The target was an HPr family phosphocarrier protein from Halobellus, with the sequence: MQPEQVASLPSNGGTTDPGGRRFTIASAELASEMATAEGSVVVHHETGLHARPASKFVQTASQFESEIQIRKDGEEANAKSSIAVISLGVGPGEEIQITAEGDDSEAAIERLVELVESDFELDS

The starting binder was a 116-residue nanobody (VHH), with the sequence: QVQLVESGGGLVQPGGRLRLSCAASGFTEDITRMQWYRQSPGTERELVAAIGLGGGATDYGDSVKGRFTISRDNAKTTVYLEMNSLKPEDTATYYCSAGRRVITYWGRGTQVTVSS

Here is the predicted structure of the unmutated complex.
């Protein structure tokens, strides 16, 4: 399992409270109790996660409200940024981890894993 | 909302013991497993213990066998990790996880520090 999942639960609860100007304590506590969802999948496409596969991945990720990260070999990228995703250099046969934080996080992960498993042949 | 809430971490001397708890709630689908992982800075997250929610089968990482015991309370959907004979190398953030199919859910973690 990859080590980077430690940090990121959403800290924004929408209600400002007197933890003062040091962040809303009540909102942070609520956000910190929510679980982080993660999926793992191997990219089999002959180009890896480049060109059209990368474009489809980013377009699909962008349909969701959740914050979404993709990780390979300890390097992390914003799944909604084409440049960041391509820069990970994901090749054929390589495994990625997808994490999402937000109300639609489960749907986001399931959809992105399905897209990758289908060799990027699913349309939105 | 899916929640995994870890508790029970803290500072303890070598040879000491701690009991971690993980309360799970908000799942709308069946989870099939619950696990404890740990991670020290600069290392990969490693499996500490796992328990199957059907038959109750357990599994342990080699470095904790005989010292740690995972168990559960089905009435509350709570999983425990009893940690005995703690060593400095057990110092880590301990994460509860729960899983089904392609999704693993992770708690925020609780810190365990073993220091003399």
């Amino acid at each position: 399992m990859q080590p980077e999942q430690v940090a990121s639960l959403p800290s924004n609860g929408g209600t400002t409270d007197p933890g003062g100007r040091r962040f809303t304590i009540a909102s942070a506590e609520l956000a910190s109790e929510m679980a982080t969802a993660e999926g793992s999948v191997v990219v089999h496409h002959e180009t890896g996660l480049h060109a059209r596969p990368a474009s489809k991945f980013v377009q699909t990720a962008s349909q969701f409200e959740s914050e979404i990260q993709i990780r390979k070999d300890g390097e992390e990228a914003n799944a909604k940024s084409s440049i960041a995703v391509i820069s990970l250099g994901v090749g054929p046969g390589e495994e990625i981890q997808i994490t999402a934080e937000g109300d639609d996080s489960e749907a986001a992960i399931e959809r992105l894993v399905e897209l990758v498993e289908s060799d990027f042949e699913l349309d939105s | 909302q899916v929640q995994l809430v870890e508790s029970g971490g803290g500072l303890v001397q070598p040879g000491g013991r701690l009991r971690l708890s993980c309360a799970a709630s908000g799942f709308t689908e069946d989870i099939t497993r619950m696990q404890w992982y740990r991670q020290s800075p600069g290392t990969e997250r490693e499996l500490v213990a796992a328990i199957g929610l059907g038959g109750g089968a357990t599994d342990y990482g080699d470095s904790v066998k005989g010292r740690f015991t995972i168990s559960r309370d089905n009435a509350k959907t709570t999983v425990y990790l009893e940690m005995n004979s703690l060593k400095p190398e057990d110092t880590a953030t301990y994460y509860c996880s729960a899983g089904r199919r392609v999704i693993t859910y992770w708690g925020r973690g609780t810190q365990v520090t073993v220091s003399s």

The site on the target comprised a loop (Ser32 to Ala35), the following strand (Thr36 to Ser40), loop residue Asp103 and a helical surface running from Glu106 to Glu117. It combined nonpolar side chains, including Ala35, Ala37, Ile109 and Val113, with numerous glutamates. All structures and outcomes described here were computed, and none was measured. Residues were numbered sequentially along each chain, without an antibody numbering scheme. Mutations were made in the binder, and each variant was compared with the parent sequence, meaning the best design up to that round. The starting binder could not be placed reliably on the target.

Round 1 set R100N, I103F and Y105A against the parent sequence, and the predicted advantage went to the parent. These mutations in CDR3, the third binding loop, removed a positive charge, enlarged one side chain and truncated another. Neither design had a dependable pose, so no contact explained the difference.

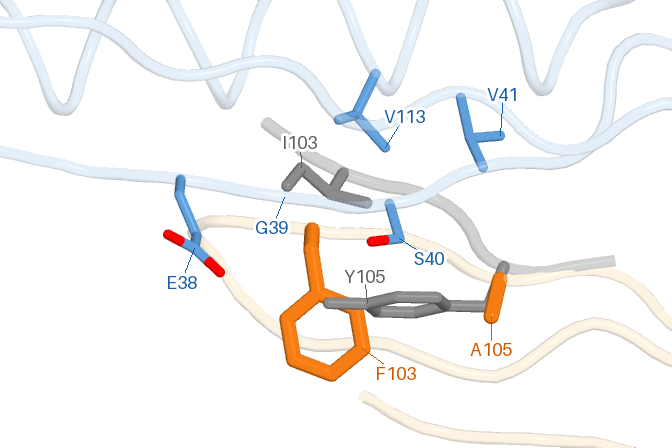
I103F and Y105A, overlaid near target Glu38 to Val41 and Val113, with old side chains in gray, new ones in orange and target residues in blue. Only one of the repeated predictions is pictured each time, with dashes for its possible hydrogen bonds; some don't hold up in repeat predictions, and the text doesn't count them.

In round 2, the variant carrying I103V, T104S and Y105P was expected to bind more weakly than the parent sequence. Two CDR3 side chains were shortened, and proline restricted the backbone at the next position. The binding mode remained unresolved, and the variant was dropped.

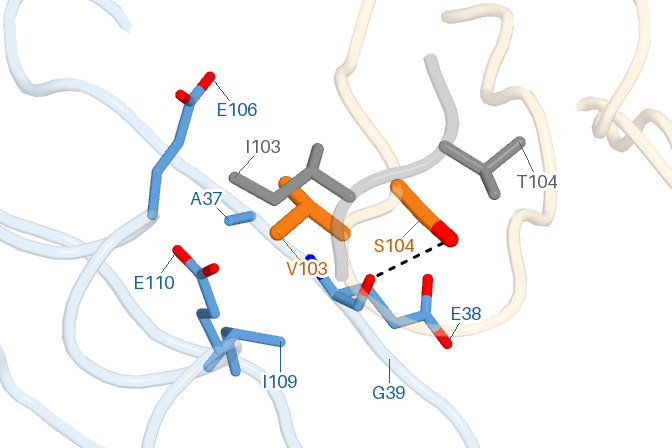
I103V and T104S beside target Ala37 to Gly39, Glu106, Ile109 and Glu110.

With Y105F in round 3, predicted affinity rose far above that of the parent sequence. Removing a single hydroxyl from CDR3 gave a defined pose, in which binder Phe105 lay against target Ala35, Ala37 and Glu106. The two alanines offered a nonpolar surface that plausibly suited a ring with no polar group to accommodate. This variant became the parent sequence.

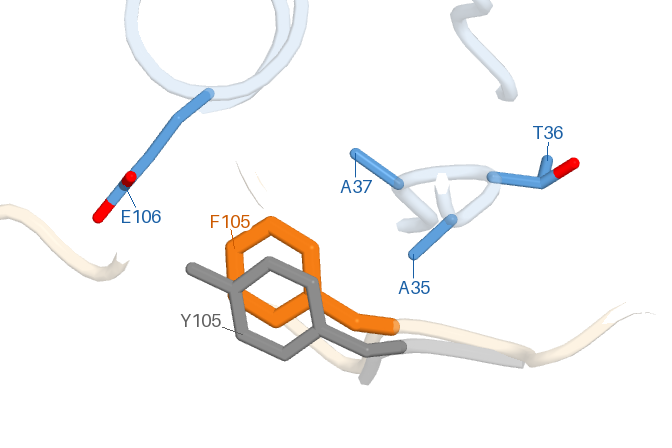
Y105F with target Ala35, Thr36, Ala37 and Glu106.

After T104F in round 4, the binder was predicted to bind far more loosely. In the parent, CDR3 residue Thr104 formed a backbone-to-backbone hydrogen bond with Glu38 of the target strand, whereas the variant had no reliable placement. Such a bond does not require a particular side chain, so the contact alone did not explain the loss. Thr104 was retained.

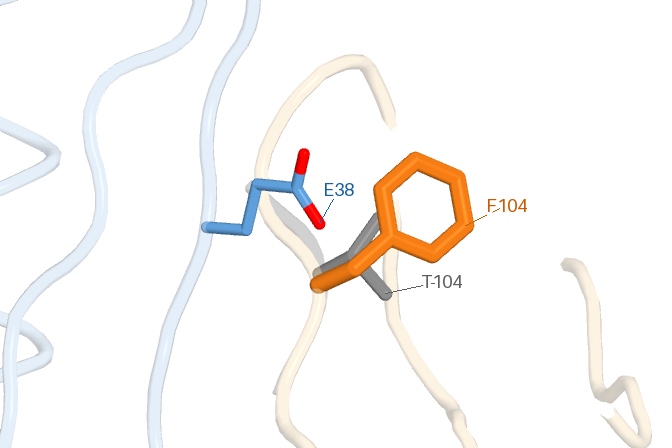
T104F next to target Glu38.

In terms of modelled binding, F27L in round 5 made the binder far inferior to the parent sequence. Phe27, in the binder's CDR1, had only grazed target Glu106, yet with leucine the pose became uncertain. The aromatic ring may have supported the shape of its own loop, since its direct contribution to the interface looked small.

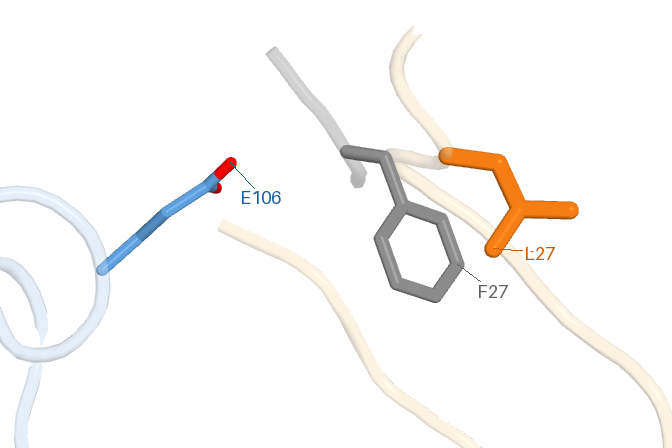
F27L superposed on the parent's pose, near target Glu106.

T104D, in round 6, was a predicted loss for binding. Binder Asp104 kept the backbone hydrogen bond that threonine had made with target Glu38. It also brought a negative charge to an acidic site, so repulsion was a possible cost, although the contacts did not establish it.

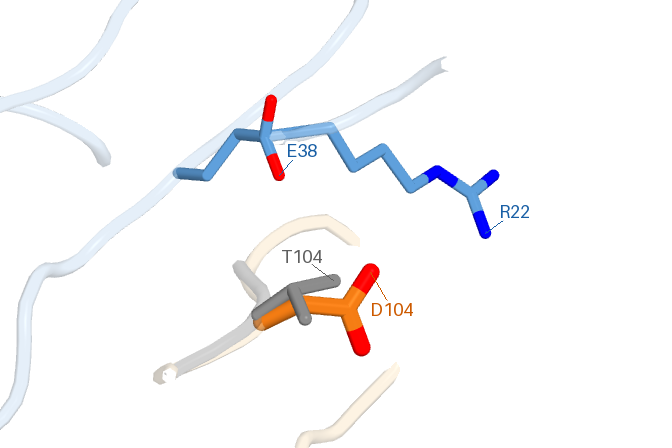
T104D overlaid near target Arg22 and Glu38.

Round 7 compared F105I with the parent sequence, and the computed advantage lay heavily with the parent. Binder Phe105 had covered target Ala35, Ala37 and Glu106, while the isoleucine variant found no dependable pose. Hydrophobicity alone was apparently insufficient, perhaps because a branched side chain could not reproduce the broad, flat face of the ring.

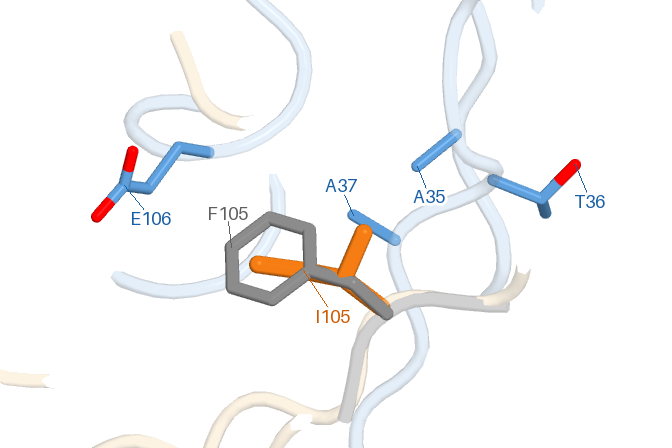
F105I superposed on the parent's pose, with target Ala35 to Ala37 and Glu106.

The T28R variant of round 8 was expected to bind more strongly than the parent sequence. In CDR1, Thr28 had rested against target Glu106 and hydrogen-bonded to it through both backbone and side chain. Arg28 gave up the side-chain bond but kept the other interactions. No salt bridge appeared for it in this round, so the gain may have reflected general attraction between a positive residue and the acidic helix. T28R was carried forward with Y105F.

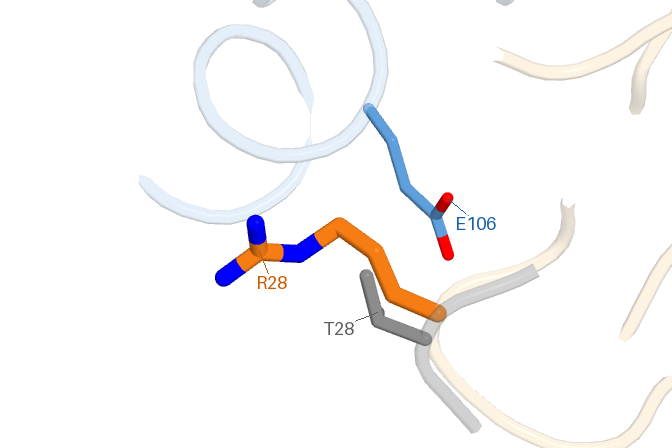
T28R beside target Glu106.

Round 9 applied T104F to the new parent sequence, and predicted affinity sank far below the parent's. As in round 4, a pose containing the backbone bond between binder Thr104 and target Glu38 gave way to an unresolved one. Having Arg28 in the binder did not offset the mutation.

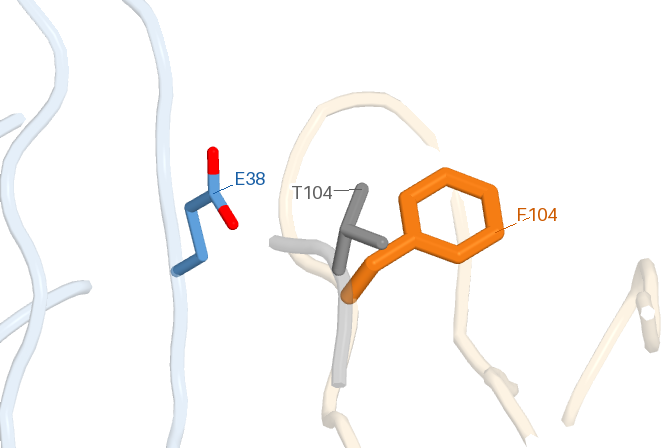
T104F with the neighbouring target residue Glu38.

After D30G in round 10, the binder was predicted to bind about as before. Neither aspartate nor glycine at this CDR1 position made a persistent contact with the target, although the pose shifted. Removing a negative charge was thus not automatically helpful against this acidic site, and the parent sequence was kept.

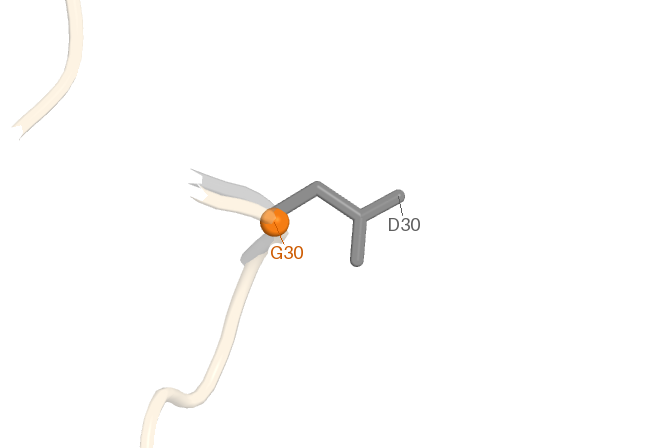
D30G, with no target residue near enough to be drawn.

For computed binding, F105Y in round 11 left the binder far inferior to the parent sequence. Binder Tyr105 still lay against target Ala35, Ala37 and Glu106, and it added a hydrogen bond to Glu106. The pose moved, however: binder Ile103 gained contact with target Glu110, while binder Arg28 lost its backbone bond to target Glu106. Accommodating the hydroxyl apparently disturbed the wider interface by more than the new bond repaid, consistent with round 3.

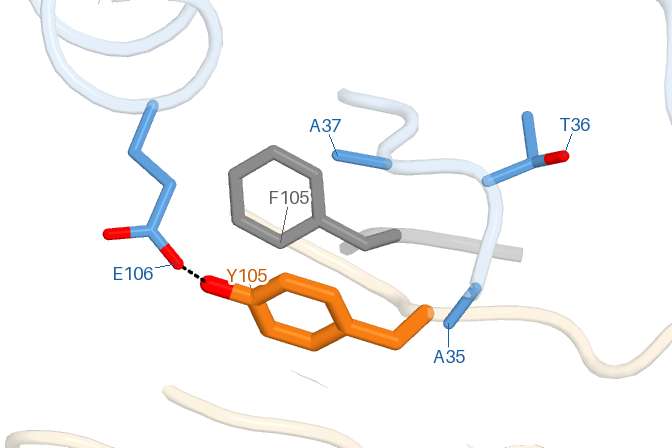
F105Y among target Ala35, Thr36, Ala37 and Glu106.

In round 12, I103F was a large predicted loss for binding. Ile103 of CDR3 had bridged the target's strand and helix, touching Ala37, Glu106 and Ile109. With phenylalanine the binder could no longer be placed reliably, suggesting that this space did not readily admit a larger, rigid ring.

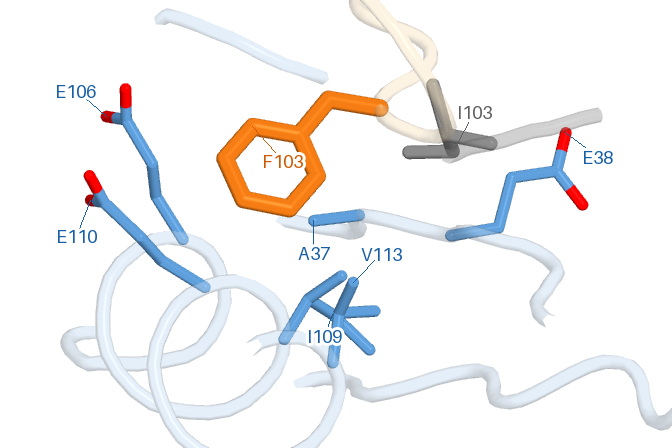
I103F with target Ala37, Glu38, Glu106, Ile109, Glu110 and Val113.

Round 13 set R101G, I103R and F105Q against the parent sequence, and the prediction strongly favored the parent. Binder Arg101 had formed a salt bridge with target Glu117, while Ile103 and Phe105 had packed around target Ala37 and Glu106. The variant had no settled pose. Losing the bridge and making both nonpolar residues polar could each have contributed, but the effects were not separable.

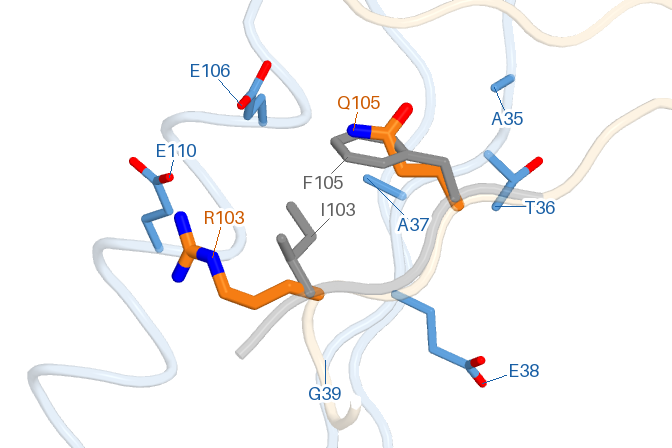
I103R and F105Q superposed on the parent's pose, with target Ala35 to Gly39, Glu106 and Glu110.

The round 14 variant, with R100K, V102T and F105D, was expected to bind far more weakly than the parent sequence. Binder Arg100 had formed salt bridges with target Glu106 and Glu110, and Val102 had brushed target Glu38, Gly39, Ile109 and Val113. No reliable pose remained. Aspartate in place of the ring beside target Ala35, Ala37 and Glu106 was a plausible cause, though it was not tested alone.

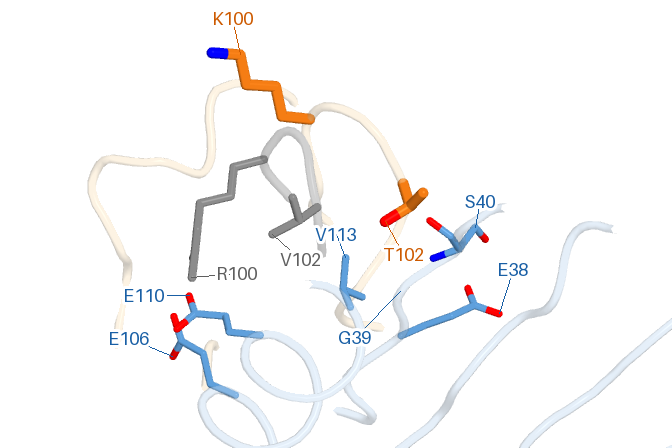
R100K and V102T superposed on the parent's pose, with target Glu38 to Ser40, Glu106, Glu110 and Val113.

In terms of predicted binding, T104H in round 15 made the binder inferior to the parent sequence. His104 preserved the backbone bond to target Glu38, and binder Val2 gained contact with target Glu106. These contacts did not account for the decline, and threonine stayed in place.

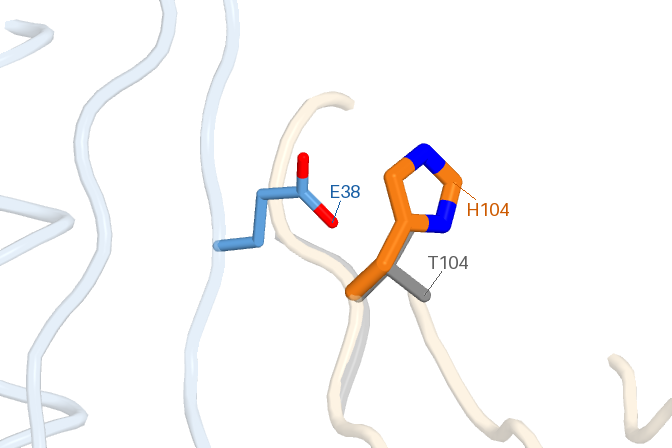
T104H overlaid beside target Glu38.

G26D, in round 16, was a large loss for modelled binding. Gly26 of CDR1 had made only glancing contact with target Glu106, and the aspartate variant had no clear binding mode. A carboxylate near that glutamate may have been repelled, or the loop may have needed the backbone freedom of glycine.

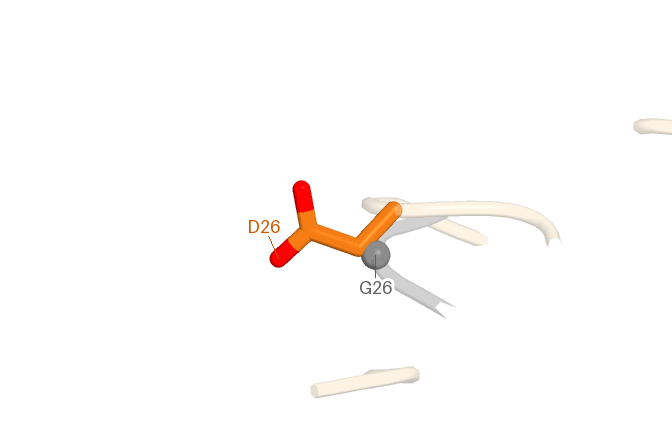
G26D superposed on the parent's pose, with no target residue within drawing range.

Round 17 compared G52D, V102R and T104F together with the parent sequence, and the predicted advantage went to the variant. Where binder Val102 had only skimmed the target, Arg102 lay along target Val113 and Glu114 and formed a salt bridge with Glu117. Binder Phe104 kept the backbone bond to target Glu38, and position 52 in CDR2 had no lasting contact before or after. Arginine's long, positively tipped side chain offered the most visible explanation, but no variant isolated it. All three mutations were carried forward, including T104F, which had twice been strongly unfavorable alone.

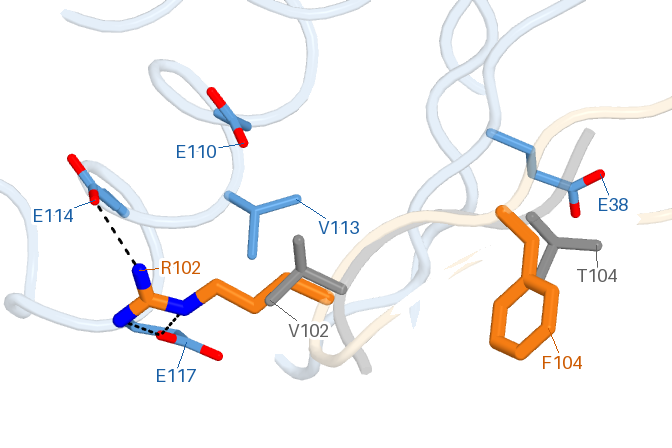
V102R and T104F with target Glu38, Glu110, Val113, Glu114 and Glu117.

In round 18, the G99L variant was expected to bind more weakly than the new parent sequence. Neither residue at this CDR3 position touched the target consistently. Elsewhere, binder Ile103 gained contact with target Glu110, but binder Val2 lost its packing against target Ala35, and binder Arg28 lost both its packing and its backbone bond with target Glu106. The added bulk presumably acted indirectly, by altering how the loops sat.

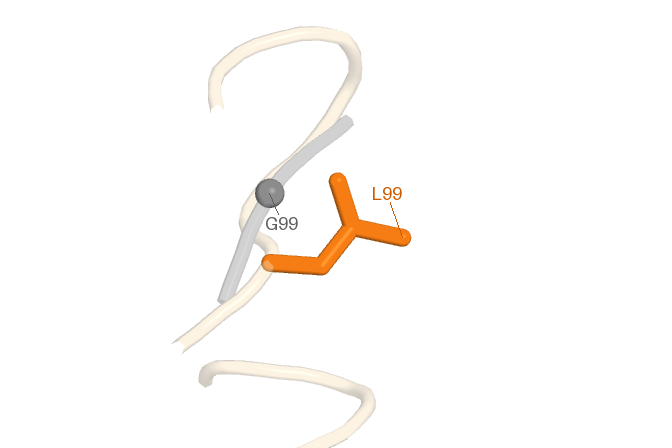
G99L, with no target residue close enough to appear.

With G26Y, R100K and F105L in round 19, predicted affinity fell far below that of the parent sequence. The binder adopted a different pose, in which Tyr26 lacked even glycine's marginal contact with target Glu106. Lys100 kept the salt bridges to target Glu106 and Glu110 and also packed against the former, while Leu105 touched target Ala37 and Glu106 but no longer Ala35. The result fitted the earlier sensitivity of positions 26 and 105, without identifying one cause.

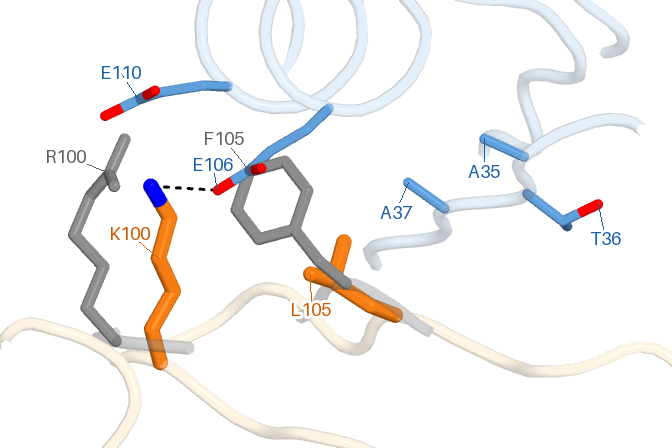
F105L and R100K with target Ala35, Thr36, Ala37, Glu106 and Glu110.

The best design overall was that of round 17, which carried T28R, G52D, V102R, T104F and Y105F: QVQLVESGGGLVQPGGRLRLSCAASGFREDITRMQWYRQSPGTERELVAAIDLGGGATDYGDSVKGRFTISRDNAKTTVYLEMNSLKPEDTATYYCSAGRRRIFFWGRGTQVTVSS

It was predicted to bind far better than the starting design, with a moderately confident interface. Its Arg28 now also touched target Ala107 and formed a salt bridge with Glu110. The binder's framework contributed as well. Gln1 to Val5 ran along target Glu33 to Ala35, with backbone hydrogen bonds from Val2 and Leu4, while binder Trp106 paired with the backbone of target Thr36 and hydrogen-bonded to Glu38.

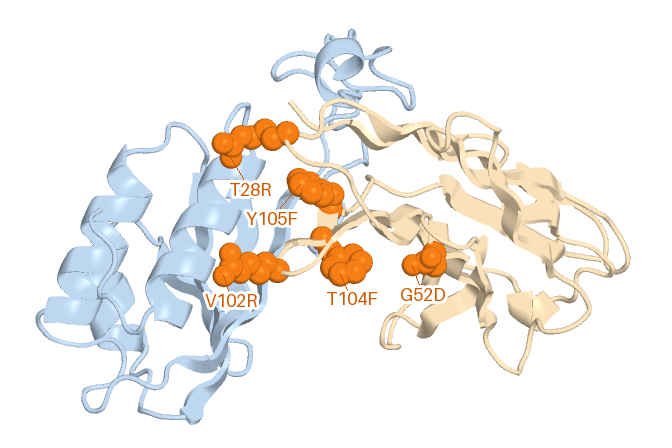
The final complex, with the target in pale blue, the binder in pale orange and side chains that differ from the start as orange spheres.

Taken together, the predictions favored a binder that paired its backbone with the target's loop and strand, covered the nonpolar patch around target Ala37 and offered positive charges to the acidic helix. The patch was best served by phenylalanine at binder position 105 and isoleucine at 103. Arginines at 28, 100 and 102 engaged target Glu106, Glu110 and Glu117, although only Arg28 was shown to help on its own. Binder position 104 bonded through its backbone, and phenylalanine was accepted there only alongside G52D and V102R. The predictions argued against tyrosine or isoleucine at 105, phenylalanine at 103, and aspartate or histidine at 104. They also favored keeping binder Gly26, Phe27 and Gly99, where substitutions were costly despite little or no direct contact with the target.